# Tuning a minibinder against cysteine-rich CPCC

An aspartate flanked by valine and isoleucine marked the site on the target, cysteine-rich CPCC from Paenibacillus, placing negative charge and hydrophobic surface on one loop. All structures and binding outcomes here were computed, not measured.

Target: MKRLQCPCCCNFTIESKDEVVVDICDVCFWQFDVVAHAKPDINIGANHISLNQARENYKQFGVCKLQYKNMVREPLEEELPKNNIE

Starting 73-residue binder: MKHKIKEAIKLFKELLKAGFSKKEIFSFMEDPSVGLQDIMMYFFENKGINDKKLGKKMYKLVLLYKIIKANLN

This is the structural model for those sequences.
Amino acid sequence: MKRLQCPCCCNFTIESKDEVVVDICDVCFWQFDVVAHAKPDINIGANHISLNQARENYKQFGVCKLQYKNMVREPLEEELPKNNIE
Amino acid sequence: MKHKIKEAIKLFKELLKAGFSKKEIFSFMEDPSVGLQDIMMYFFENKGINDKKLGKKMYKLVLLYKIIKANLN
């Protein structure tokens, strides 16, 4: 079963087995949140920062917030966008 | 509603068995803005745990508690 794309780091790391997706990205630690995704400039939802701020942090630090630096990993080859574009 | 309460009790008991105190579990259940990131950060910093499956279990209890609490009013 294919994983969903994390909107913060773009890797395919989000588990979608349940009807309601509850997961965090293992690469950037962004919590999947449809409200935050729909309103990317607003600090709304469970992440306590906006999606666009998280994207900026990932670009700069490799993680959605620096406090999660020691909880993340590099993407697996199968998680890379180039291997999931169909 | 009765099914959701039974499931919440089951999860509560499983988290106690996993080593969490009642106080810890209720602190998450009573926090209106807690997310999975917050739970995972707490687990990592205070317990040395990086187990997303266990974190999701706690978060599921938090969500069930909110639903149950809303239906008691």
């Amino acid at each position: 079963m294919k994983r969903l794309q994390c909107p913060c780091c773009c890797n395919f790391t989000i588990e979608s087995k349940d009807e309601v997706v509850v997961d965090i990205c293992d690469v950037c630690f962004w919590q999947f949140d449809v409200v935050a995704h729909a309103k990317p400039d607003i600090n709304i939802g469970a992440n306590h920062i906006s999606l666009n701020q998280a994207r900026e942090n990932y670009k700069q630090f490799g993680v959605c917030k620096l406090q999660y630096k020691n909880m993340v990993r590099e993407p697996l080859e199968e998680e890379l966008p180039k291997n999931n574009i169909e | 509603m009765k099914h959701k309460i039974k499931e919440a009790i089951k999860l509560f008991k499983e988290l106690l068995k996993a080593g969490f105190s009642k106080k810890e579990i209720f602190s998450f259940m009573e926090d209106p803005s807690v997310g999975l990131q917050d739970i995972m950060m707490y687990f990592f910093e205070n317990k040395g745990i990086n187990d997303k499956k266990l974190g999701k279990k706690m978060y599921k209890l938090v969500l069930l508690y909110k639903i149950i609490k809303a239906n008691l009013n």

That aspartate was target D23. From binder helix 4, K52 formed salt bridges with target D23 and D26, K56 did so with target E15 and D23, and Y59 rested on target V22. From helix 3, L36, M40, M41 and F44 covered a surface including target I24, F29, Y68 and M71, while Q37 and D38 supplied hydrogen bonds.

Each step mutated the reference, the best design so far, beginning with this one.

## Step 1: F44→I + K52→L + K56→Q

F44→I + K52→L + K56→Q merited a look because it greatly impaired predicted binding. No reliable pose emerged. Neither leucine nor glutamine could replace the lysines' salt bridges, a plausible cause, though F44's contact with target M71 was also at stake. The reference stayed.

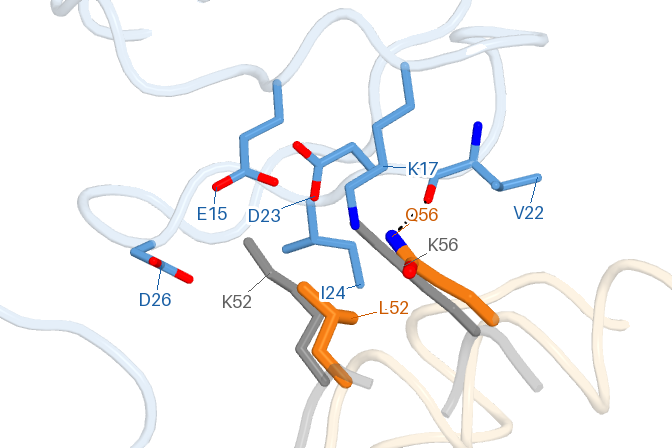
K56→Q and K52→L near target E15, D23 and D26, with old side chains gray, new ones orange and target residues blue. The close-ups each come from a single predicted structure, whose polar contacts are dashed; a bond that most other predictions lack is treated as absent in the text.

## Step 2: F44→L + N50→D

For F44→L + N50→D, predicted binding remained about level with the reference, which was retained. Leucine lay against target M71 as phenylalanine had, suggesting that the ring was dispensable. Binder loop residue 50 lost its glancing contact with that methionine.

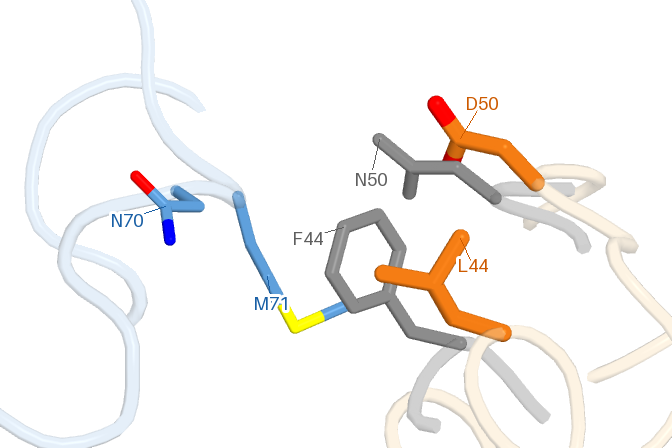
F44→L and N50→D beside target N70 and M71.

## Step 3: S33→N + M41→S + K52→Y

Introducing S33→N + M41→S + K52→Y decreased predicted affinity, and the set was dropped. The variant could not be placed with confidence. Serine may have been too small to replace M41 against target Q67, Y68 and M71, and tyrosine lacked K52's charge.

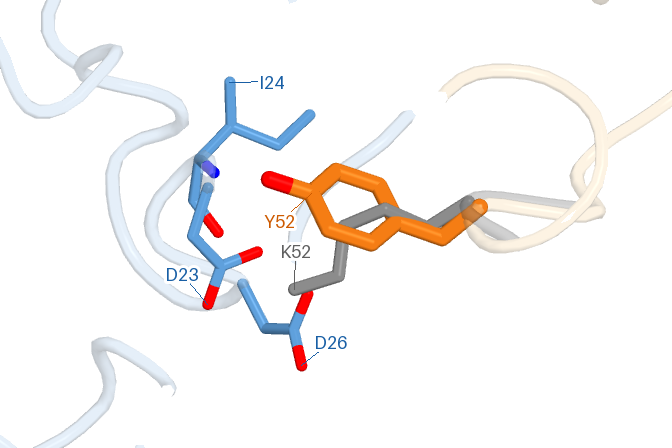
K52→Y, overlaid on the earlier design's pose, near target D23, I24 and D26.

## Step 4: G35→N + F43→M

The takeaway for G35→N + F43→M was that predicted binding improved, and both were carried forward. Loop residue G35 had only grazed target Q31 and A46; asparagine settled against A46 and hydrogen-bonded to its backbone, although binder D38 lost its bond to target H48. Position 43 made no lasting contact either way, so N35 was the likelier contributor, but it was not tested alone.

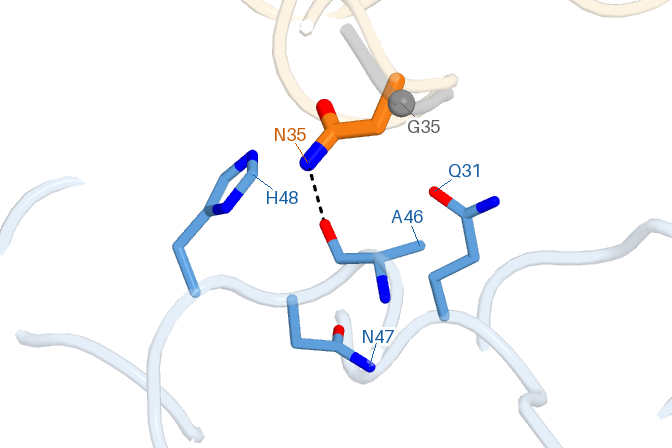
G35→N among target Q31, A46, N47 and H48.

## Step 5: M40→E + K56→F

In the M40→E + K56→F variant, modelled binding was far weaker than in the reference, which stood. No dependable pose was found. M40 had leaned on target F29, so the pair may have pushed a charge into a hydrophobic patch while sacrificing K56's salt bridges.

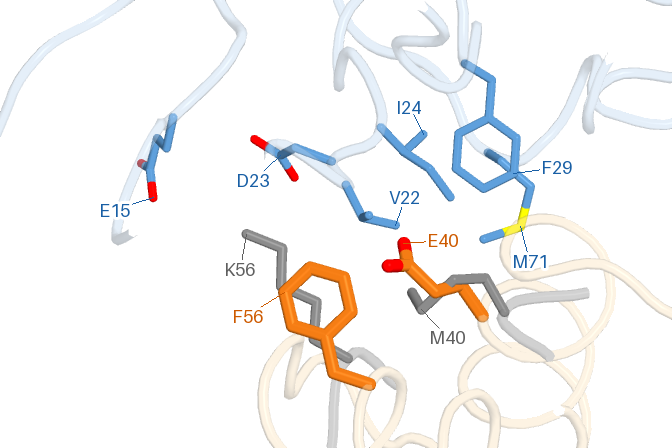
K56→F and M40→E near target E15, D23, I24 and F29.

## Step 6: S33→L + K52→T

The modelled interface after S33→L + K52→T was less stable, and neither mutation was kept. Loop residue 33 retained its backbone hydrogen bond to target H48 and added packing there. Short, neutral threonine scarcely reached target D23 and D26, so the lost salt bridges were the likelier cause.

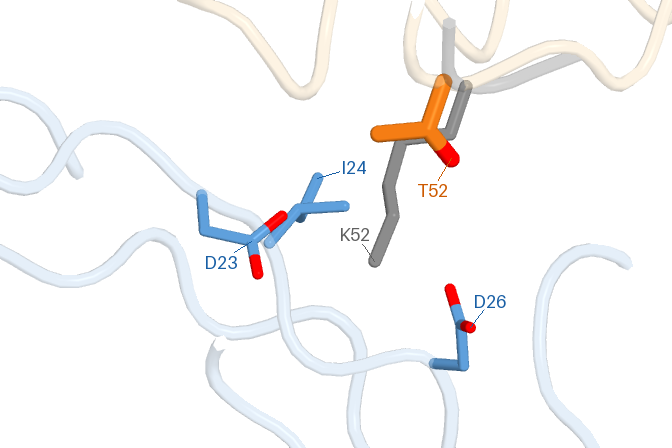
K52→T facing target D23, I24 and D26.

## Step 7: Q37→F

Q37→F deserved a look because it sharply impaired predicted binding; it was discarded. Glutamine had nestled among target I24, F29, Q31 and Y68, hydrogen-bonding to N47 and the F29 backbone. Phenylalanine gave no trustworthy pose, perhaps because its rigid ring crowded this space.

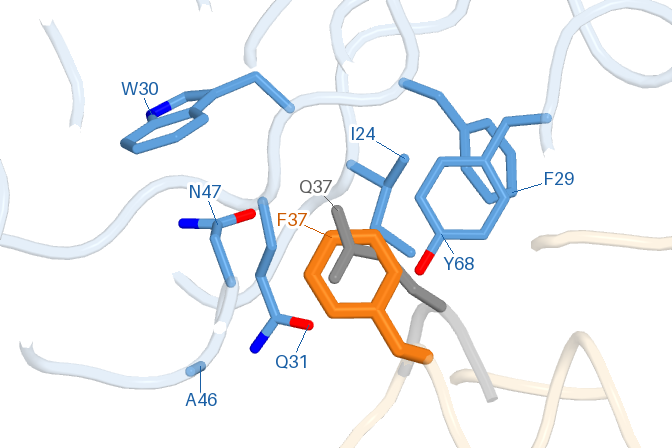
Q37→F among target I24, F29, Q31, N47 and Y68.

## Step 8: F44→K

For F44→K, predicted binding improved, making it the new reference. Lysine preserved the packing against target M71 and added a hydrogen bond to the target's N70 backbone; binder D38 also gained one to target Y68. A hydrocarbon stem ending in a hydrogen-bond donor apparently suited this spot.

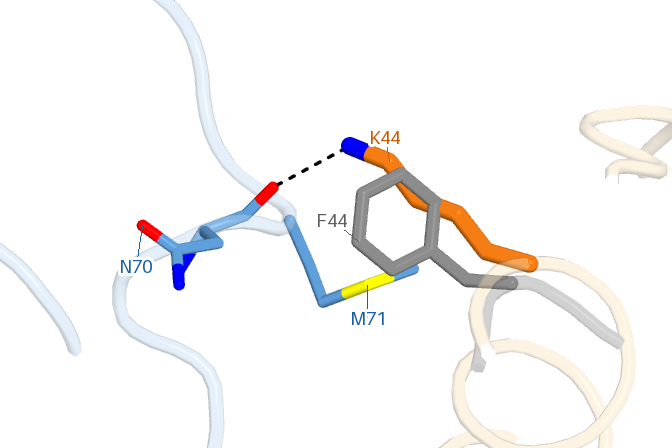
F44→K beside target N70 and M71.

## Step 9: L36→M + K44→M + Y59→G

Introducing L36→M + K44→M + Y59→G lowered computed affinity, so the reference stayed. M36 traded packing on target D23 for V22 and Q31, M44 lost the bond to target N70, and G59 hardly met target V22. Losing either the lysine's amine or the tyrosine's ring could have explained the decline.

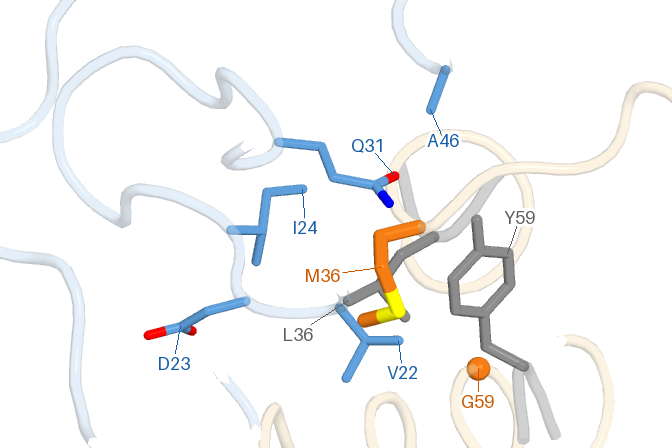
L36→M and Y59→G near target V22, D23, I24 and Q31.

## Step 10: S33→H + N35→K + Y59→W

The takeaway for S33→H + N35→K + Y59→W was a steep fall in predicted binding, and none was kept. The original residues had met target H48, A46 and V22, respectively. Larger replacements may have fitted poorly, but the pose was too uncertain to tell.

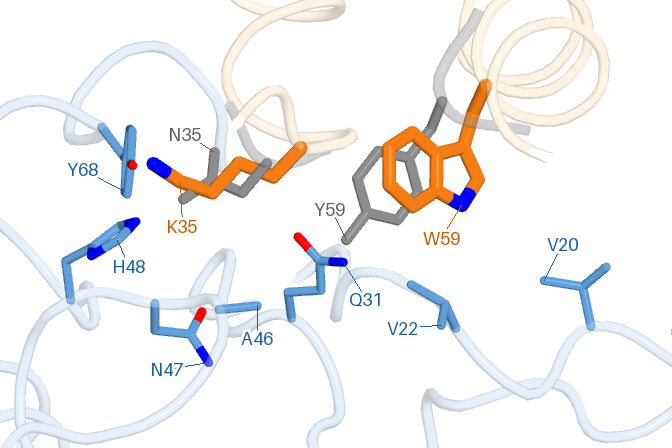
N35→K and Y59→W near target V22, Q31 and A46.

## Step 11: N35→H + K52→N + K56→R

In the N35→H + K52→N + K56→R variant, expected binding was far weaker, leaving the reference in place. No convincing pose emerged. Arginine preserved one positive charge, but asparagine removed the other facing target D23, and histidine may have disturbed the contact with target A46.

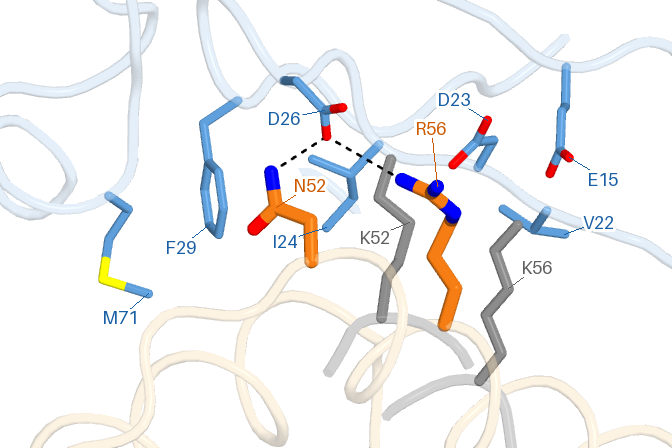
K56→R and K52→N near target E15, D23 and D26.

## Step 12: S33→N

The modelled interface after S33→N was about as stable as before, and the reference did not change. The hydrogen bond to target H48 survived. It came from the binder's backbone, which probably explained the tolerance.

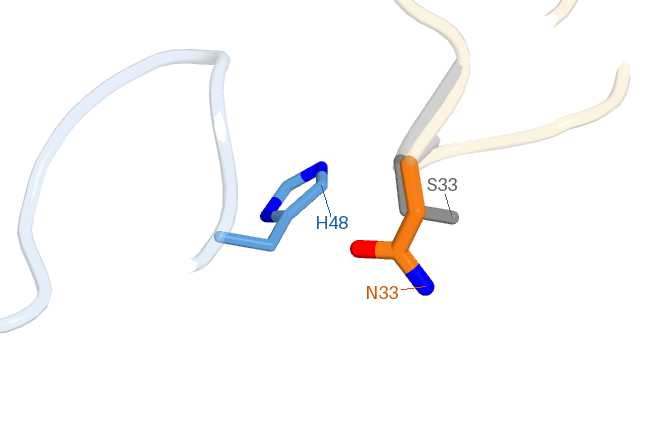
S33→N beside target H48.

## Step 13: M41→Y + K52→N

M41→Y + K52→N was worth examining because it severely impaired predicted binding; the pair was rejected. Tyrosine still covered target Y68 and M71, though binder D38 lost its bond to Y68. N52 offered only a hydrogen bond to target D26 in place of the salt bridges, again suggesting that charge mattered.

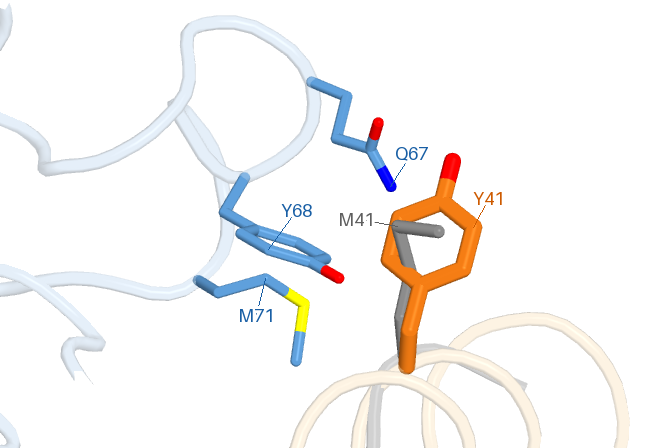
M41→Y beside target Q67, Y68 and M71.

## Step 14: S33→N + Q37→G + D51→S

For S33→N + Q37→G + D51→S, predicted binding improved, and all three entered the reference. Glycine gave up Q37's hydrogen bonds and most of its packing. However, binder D38 gained hydrogen bonds to target Q67 and, through its own backbone, Y68, while binder M40 reached target I24.

Removing bulk may have let helix 3 seat better. N33 had made little difference alone, but S51, though without a stable contact, removed a negative charge beside K52, so the credit remained unresolved.

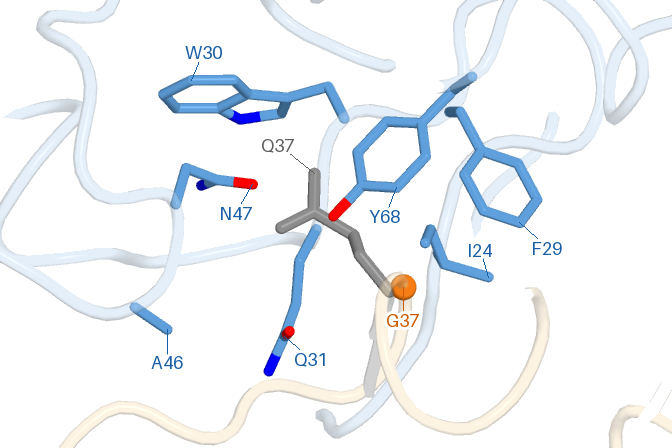
Q37→G among target I24, F29, Q31 and Y68.

## Step 15: M40→F

Introducing M40→F decreased predicted affinity, so methionine stayed. The ring still touched target I24 and F29, but binder L36 and K52 both lost their packing against I24. Flexible methionine probably shared this surface more easily with its neighbors.

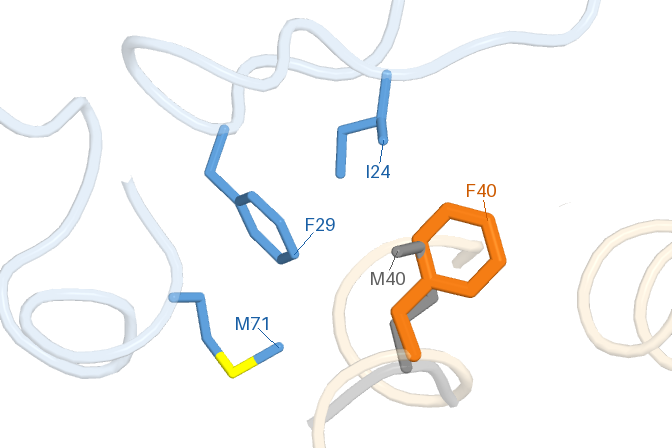
M40→F near target I24, F29 and M71.

## Step 16: L36→E + G37→F + K56→R

The takeaway for L36→E + G37→F + K56→R was that predicted binding deteriorated greatly, and the set was dropped. The binder's placement was unreliable. L36 had lain against target D23 and I24, where glutamate risked repulsion, and phenylalanine at position 37 had already fared badly alone.

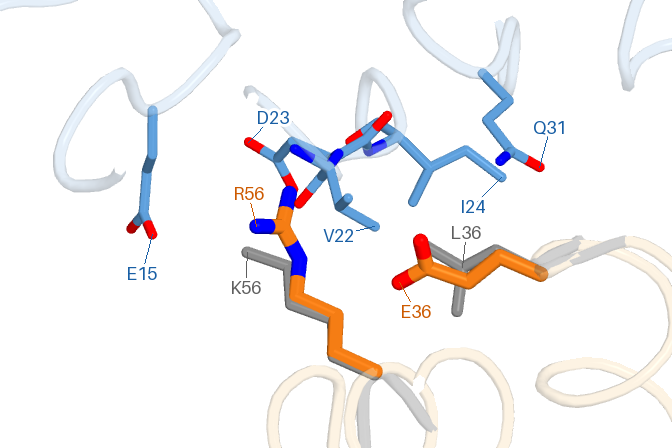
K56→R and L36→E, overlaid on the earlier design's pose, near target E15, D23 and I24.

## Step 17: Y59→Q

In the Y59→Q variant, computed binding was far weaker than in the reference, which was retained. Glutamine kept a hydrogen bond to target Q31 but rested on V21 instead of V22. Binder K56 lost its salt bridge to target E15 and its bond to the V22 backbone, suggesting that the ring had helped position helix 4.

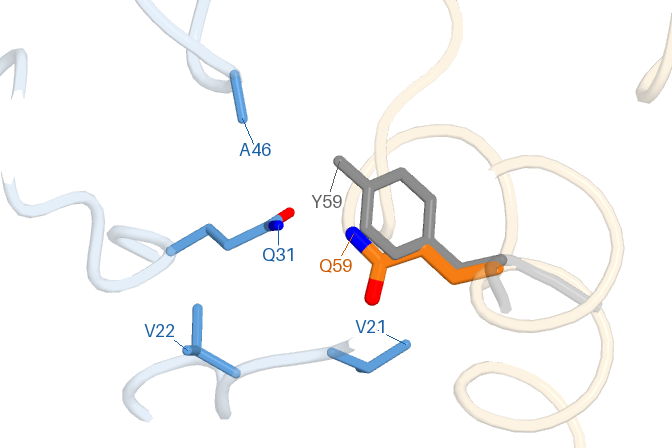
Y59→Q near target V21, V22 and Q31.

## Step 18: A18→L

The modelled interface after A18→L was roughly as stable as before, and alanine stayed. Neither side chain at this helix 1 position engaged the target consistently, which probably explained the result.

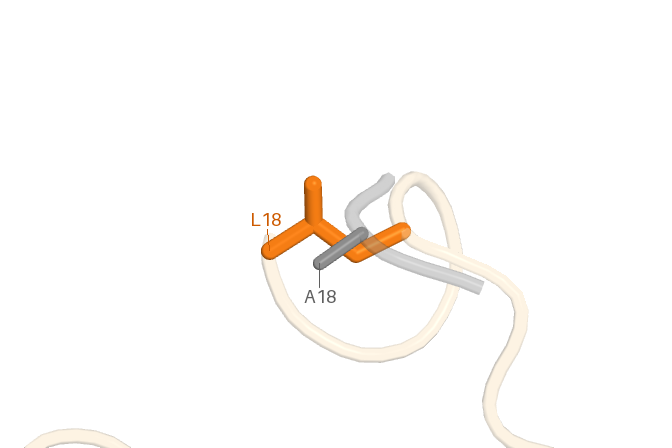
A18→L, with no target residue close enough to be drawn.

## The resulting design

The best design came from step 14: MKHKIKEAIKLFKELLKAGFSKKEIFSFMEDPNVNLGDIMMYMKENKGINSKKLGKKMYKLVLLYKIIKANLN

It carried S33→N + G35→N + Q37→G + F43→M + F44→K + D51→S and was predicted to bind far better than the start, with a confidently modelled interface.

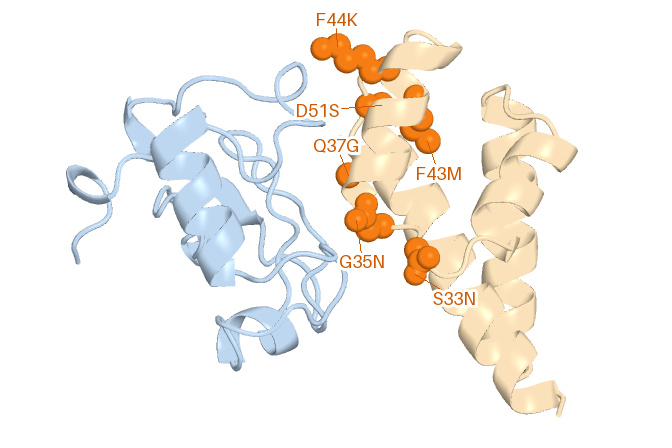
The whole final complex, with the target pale blue, the binder pale orange and side chains that differ from the start as orange spheres.

## What this target wanted from a binder

On helix 4, the predictions favored lysines at 52 and 56 facing target E15, D23 and D26, and tyrosine at 59 against target V22. Every replacement of either lysine fared worse, even arginine at 56, although each came with other mutations.

On helix 3, they favored hydrophobic L36, M40 and M41 across target I24, F29, Y68 and M71, with D38 hydrogen-bonding to target Q67 and Y68. Lysine at 44 combined packing with a bond to the target's N70 backbone. The best design also had glycine at 37 and, in the preceding loop, asparagine at 35 against target A46, though neither benefit was isolated.

The clearest things to avoid were phenylalanine at 37 or 40 and glutamine at 59. Combined mutations also argued against acidic side chains at 36 or 40 and against neutralizing the lysines facing target D23.